Substitutions in a minibinder against ribosomal RNA large subunit methyltransferase H

The target is ribosomal RNA large subunit methyltransferase H from Myxococcota.

Target sequence: MKIAIIAVGRVKERGLRDAIDDYEKRIKRYAKLDEIELEDGSTSEVEARFRKAIPARARVVALEVEGRRMTSEKFARYVEQCEIGAVPALAFVIGGSYGLPKSVSDTADLKLSLSDMILPHRLARLFLAEQIYRAFTILRNEPYSH

Starting binder sequence: GATKEKQRQLIKELREIGEELSGGQLEHFYEGLKRLFATSDIKDEELKKEFQAVIKAVEERIKNQ

Predicted starting complex, target first:
Amino acid sequence: MKIAIIAVGRVKERGLRDAIDDYEKRIKRYAKLDEIELEDGSTSEVEARFRKAIPARARVVALEVEGRRMTSEKFARYVEQCEIGAVPALAFVIGGSYGLPKSVSDTADLKLSLSDMILPHRLARLFLAEQIYRAFTILRNEPYSH
Amino acid sequence: GATKEKQRQLIKELREIGEELSGGQLEHFYEGLKRLFATSDIKDEELKKEFQAVIKAVEERIKNQ
């Protein structure tokens, strides 16, 4: 199964970018991973960019404030179910400052909440990368702080 | 792997971002910081203390709001 992280915008802060890269490197020990940064634009432009970037037959997880909250254990079980079900790609989609286009959000297979409050985009991306890594450490019975 | 300079830059940026947050955003940031620290590969004891100081400063701000 491939992990895709598809986000509108860039993380400009070097320390945050490096930390995201480190978590992604750790994730790559468990799964193929692609990160795709989309240019911002009109709602229709961003919608088209997501449609092009989302892998065929992907299970799509939208990051939304009003999405489902999960414990790290429950999130790890969701990832496991996708692996057992031979899902070809698990795609996490993150909107820009104006959120996800409604068509992308409404057609997602899961709406996931990392927090009850809107976090700055750059923190949401960092915490997502950390939570995906944590999910794999749980599934592989490895120490979380490796 | 992260180097000392990359780790120092991250800690600085997290401190600065935390100063911009309040209310529920700060509470969720606090929980995220604890997770980041737990998975950090920071070996330098001074940098560990600096990261822990950021976490503690955020905790104290939450207690005072």

None of these binders has been made or assayed; all structures and binding effects are predictions.

The first variant, A38E, is predicted to strengthen binding relative to the starting design. In the binder's second helix, A38 rests against target Y144, whereas glutamate forms a salt bridge with target R134. This charge pairing probably explains the gain, perhaps helped by new contacts from binder R35 and T39. The variant becomes the incumbent.

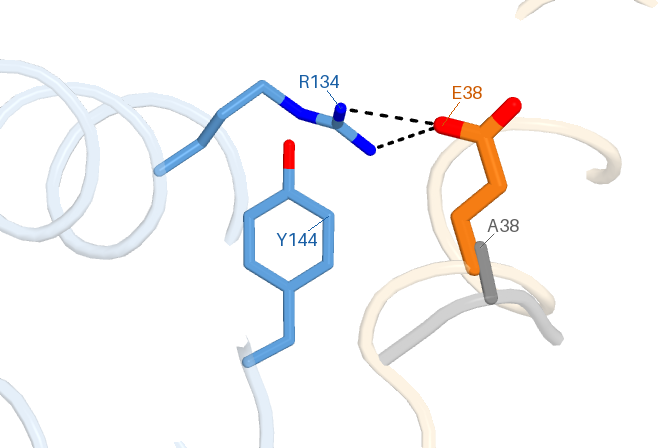
A38E beside target R134 and Y144, with the old side chain gray, the new one orange and target residues blue. In every panel, a dashed line is a polar contact in that particular model; the text follows the consensus of the predictions, so the two can differ.

L10Q, in the first helix, is far inferior by the score. Leucine lies against target G15, L16 and A19, but glutamine finds no lasting partner. The binder shifts, and its K6, Q9 and E13 lose contacts, suggesting that a polar amide suits this nonpolar patch poorly.

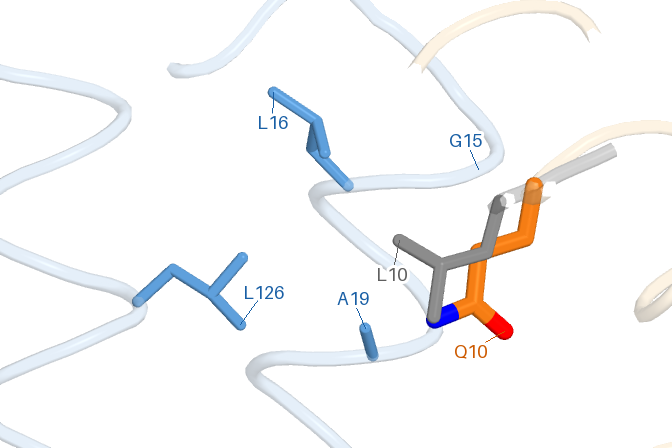
L10Q with target G15, L16, A19 and L126.

The loop substitution D41E leaves predicted binding essentially unchanged. Aspartate only grazes target R26, while the longer glutamate forms a salt bridge with it and reaches target S145. These added contacts bring no evident benefit, and D41 stays.

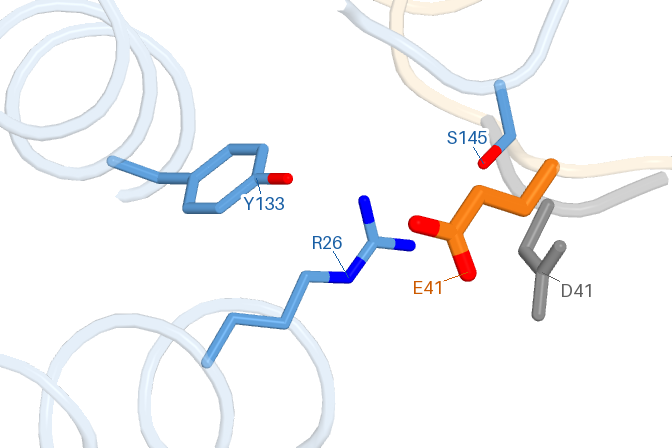
D41E with target R26, Y133 and S145.

A2M is predicted to strengthen binding greatly. Near the binder's N terminus, alanine has no persistent contact, whereas methionine lies along target D18, A19 and D22, and the backbone of binder G1 gains a hydrogen bond to that D22. The longer side chain plausibly fastens the terminus to the target helix. A2M/A38E is now the incumbent.

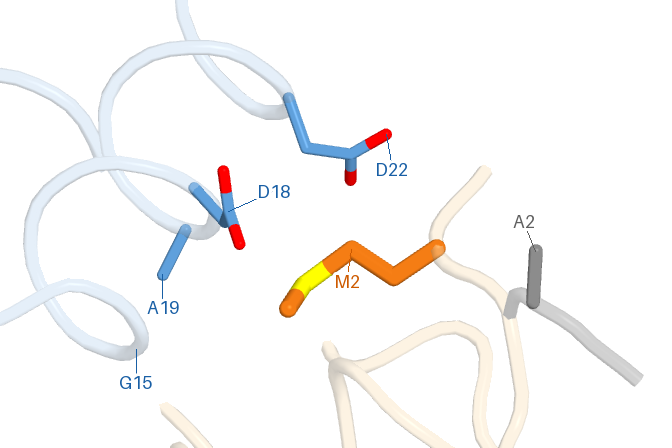
A2M with target G15, D18, A19 and D22, the old binder superposed on the new pose.

By the score, L21Y is inferior to this incumbent. Leucine, in the loop between the binder's first and second helices, touches target P120; tyrosine keeps that contact and adds target L123. The contacts do not explain the decline, though the bulkier, more polar ring may fit less well.

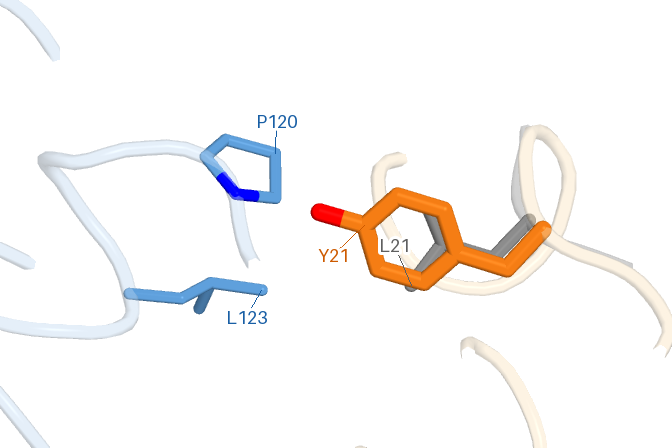
L21Y with target P120 and L123.

H28M, in the second helix, scores about level with the incumbent. Histidine meets target S115 and D116 and hydrogen-bonds to the latter's backbone. Methionine gives up that bond and sits against target S115 and M117, possibly an even trade of polar for nonpolar contact. H28 is retained.

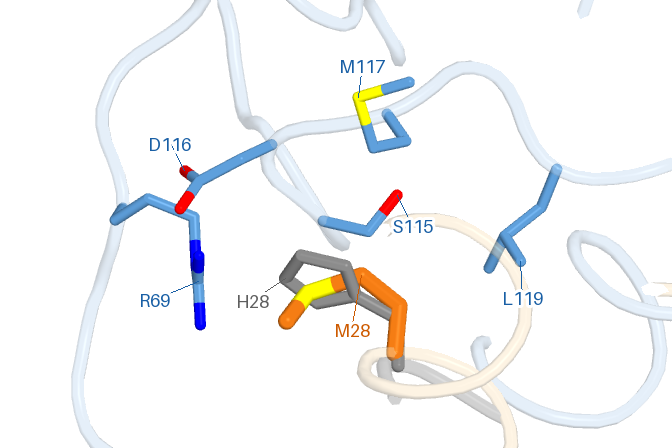
H28M with target R69, S115, D116, M117 and L119.

With K43T, predicted binding hardly changes. Neither residue engages the target consistently from this binder loop. Binder D41 comes near the like-charged target D22, apparently at little cost, and the incumbent stands.

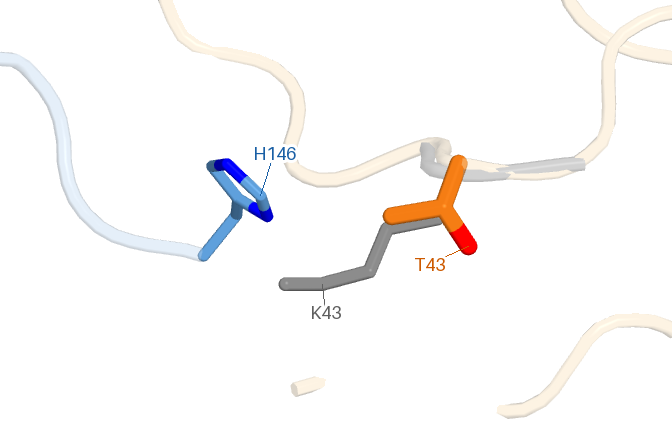
K43T with target H146.

L10S is predicted to weaken binding sharply. Serine keeps leucine's contact with target G15 but not those with L16 and A19. Although binder L14 now reaches target L16, hydrogen bonds from binder G1, R35 and T39 are lost. Together with L10Q, this suggests that position 10 needs hydrophobic bulk.

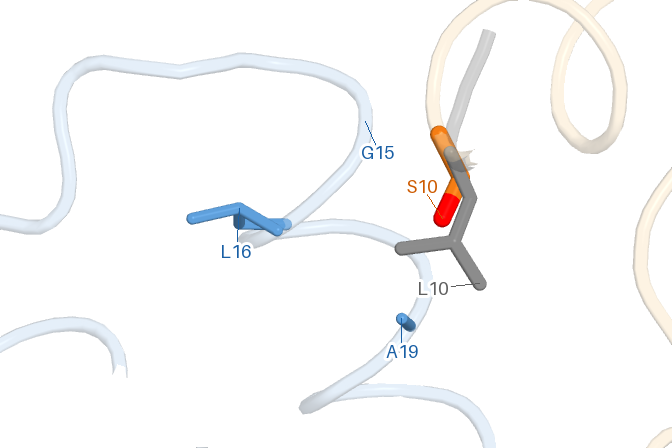
L10S with target G15, L16 and A19.

In the second helix, T39N proves far inferior by the score. Threonine nestles among target Y23, E130, Y133 and Y144, hydrogen-bonding to Y23 and E130 and, through its backbone, to target R26. Asparagine keeps only the bond to E130, and binder R35 and E38 both lose hold of target R134. The longer amide probably fits this pocket badly and disturbs its neighbours.

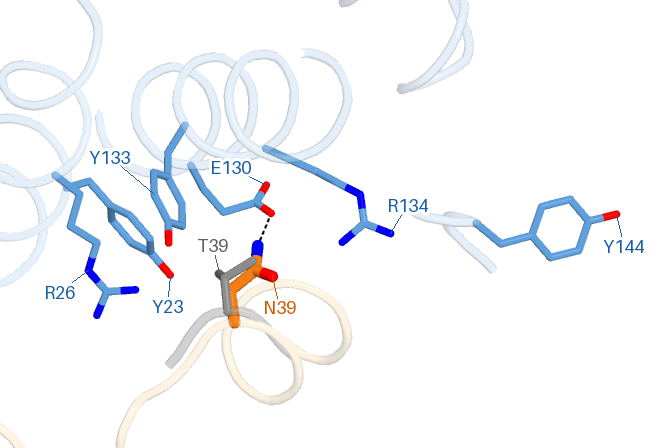
T39N with target Y23, R26, E130, Y133, R134 and Y144.

K6N has no appreciable effect on predicted binding. Lysine in the first helix leans on target D18; asparagine preserves the contact and adds hydrogen bonds to target R14 and D18. Such bonds may merely replace those made with water. The incumbent keeps K6.

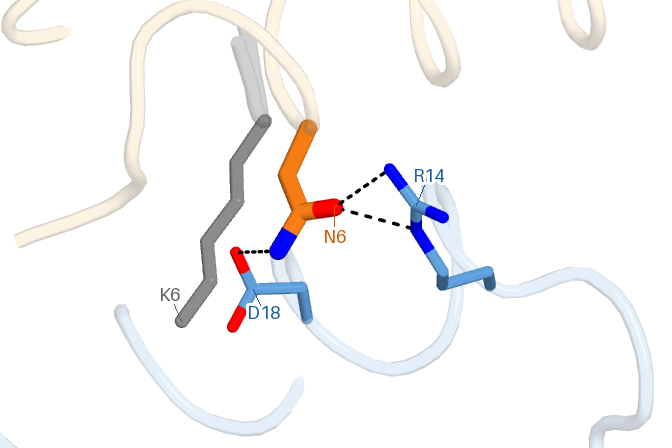
K6N with target R14 and D18.

A large weakening of binding is predicted for E13S. From the first helix, binder E13 touches target E13 and G15 and hydrogen-bonds to the backbone of target R14, G15 and L16. Serine only touches L16, and binder Q9 parts from target G15. The carboxylate likely caps the exposed amides at the start of this target helix, which serine seems too short to do.

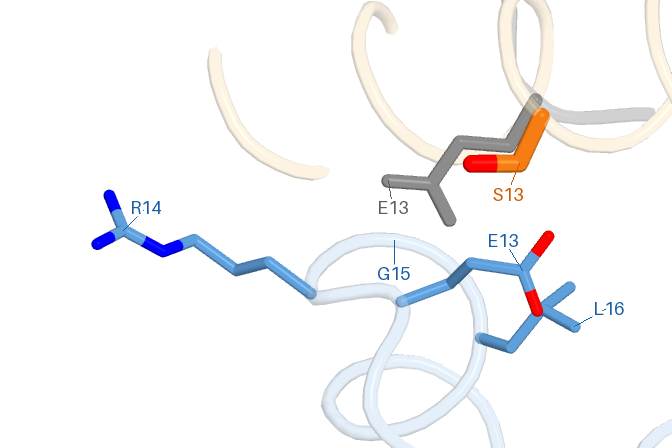
Binder E13S with target E13, R14, G15 and L16.

R35L is roughly neutral by the score. This second-helix arginine forms a salt bridge with target E130 and contacts target Q131 and R134. Leucine retains only the packing and backbone hydrogen bond with R134, so the salt bridge appears dispensable. The substitution is not carried forward.

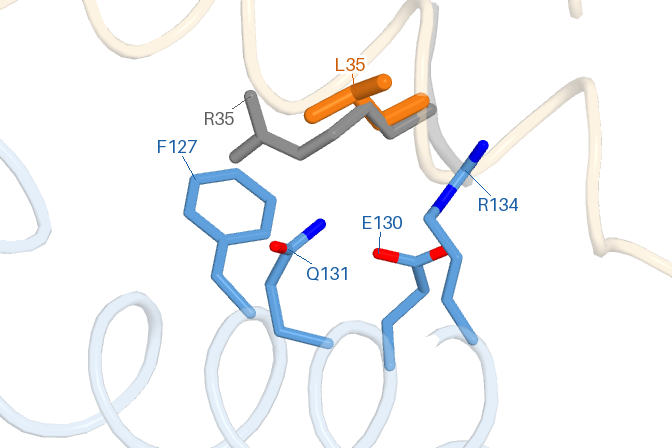
R35L with target F127, E130, Q131 and R134.

T39S leaves predicted binding about where it was. Serine loses threonine's contacts with target E130 and Y133, but keeps the bonds to target Y23 and R26 and adds one to target Y144. Set against T39N, this suggests that a small hydroxyl-bearing residue is what matters. T39 remains.

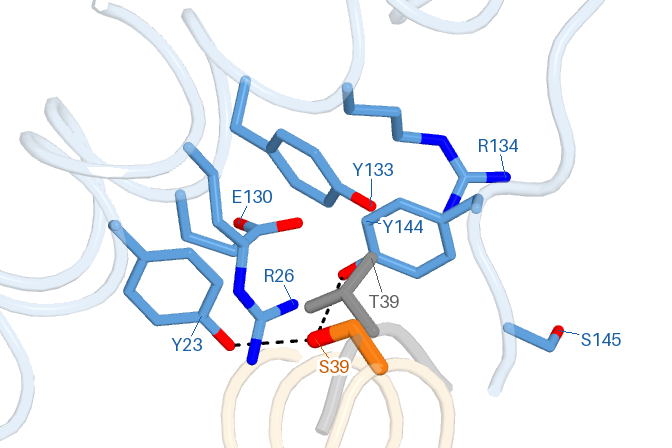
T39S with target Y23, R26, E130, Y133, R134, Y144 and S145.

The K43I variant scores on a par with the incumbent and is not adopted. Like lysine and threonine, isoleucine makes no stable target contact here, which probably explains why the choice of side chain matters so little.

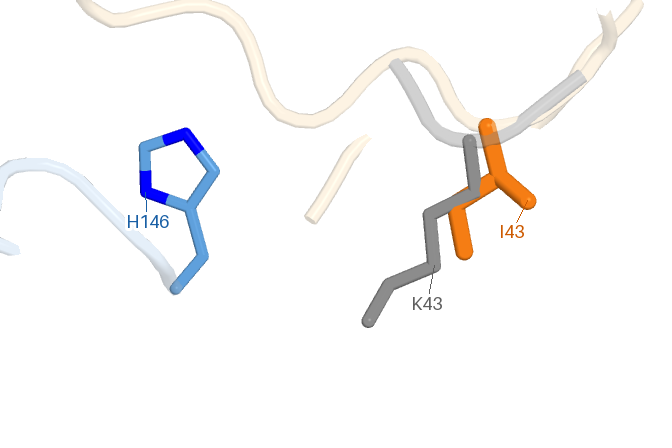
K43I with target H146.

K6Q is predicted to weaken binding. Glutamine touches target D18 as lysine does, but lacks the hydrogen bonds seen with asparagine, and binder E13 loses its bond to the backbone of target R14. Since K6N also removes the charge without penalty, this indirect disturbance is the likelier cause.

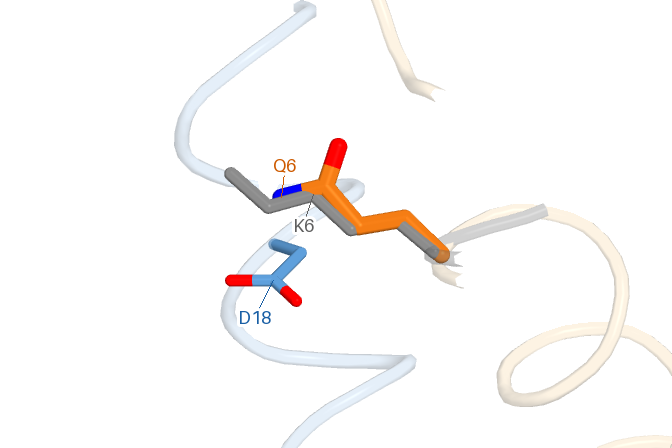
K6Q with target D18.

By the score, L10F is comparable to the incumbent. Phenylalanine covers target G15, L16 and A19 as leucine does, and extends to target L126. The result fits a need for a large nonpolar residue, though the extra reach brings no clear advantage, and L10 is kept.

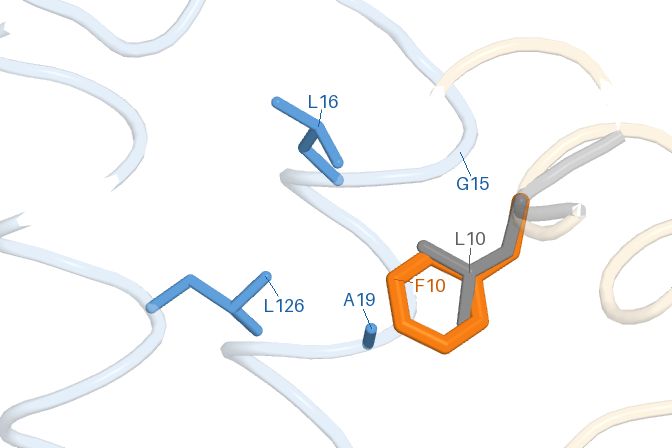
L10F with target G15, L16, A19 and L126.

The highest-ranked design in the series is A2M/A38E, which is far superior to the start by the score and has a confidently predicted interface.

Final binder sequence: GMTKEKQRQLIKELREIGEELSGGQLEHFYEGLKRLFETSDIKDEELKKEFQAVIKAVEERIKNQ

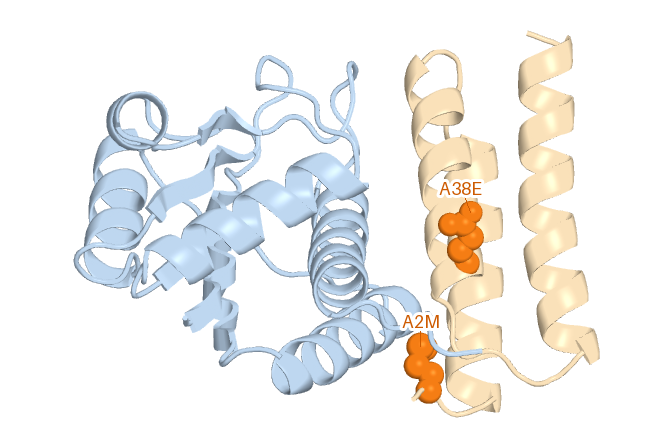
The final complex, with the target pale blue, the binder pale orange and the side chains of binder M2 and E38 as orange spheres.

The predictions favor a binder anchored at positions 10, 13 and 39. Position 10 needs a sizeable hydrophobic residue, leucine or phenylalanine, against target G15, L16 and A19. Position 13 calls for glutamate to meet the backbone of target R14 through L16, and position 39 for threonine or serine beside target Y23 and Y144. Predicted binding gains greatly from methionine at position 2, along target D18, A19 and D22, and also gains from glutamate at position 38, opposite target R134.

The changes to avoid in the binder are polar residues at 10, serine at 13 and asparagine at 39 and, less severely, tyrosine at 21 and glutamine at 6. Binder positions 28, 35, 41 and 43 tolerate the substitutions examined, and an added salt bridge or hydrogen bond does not by itself ensure stronger predicted binding.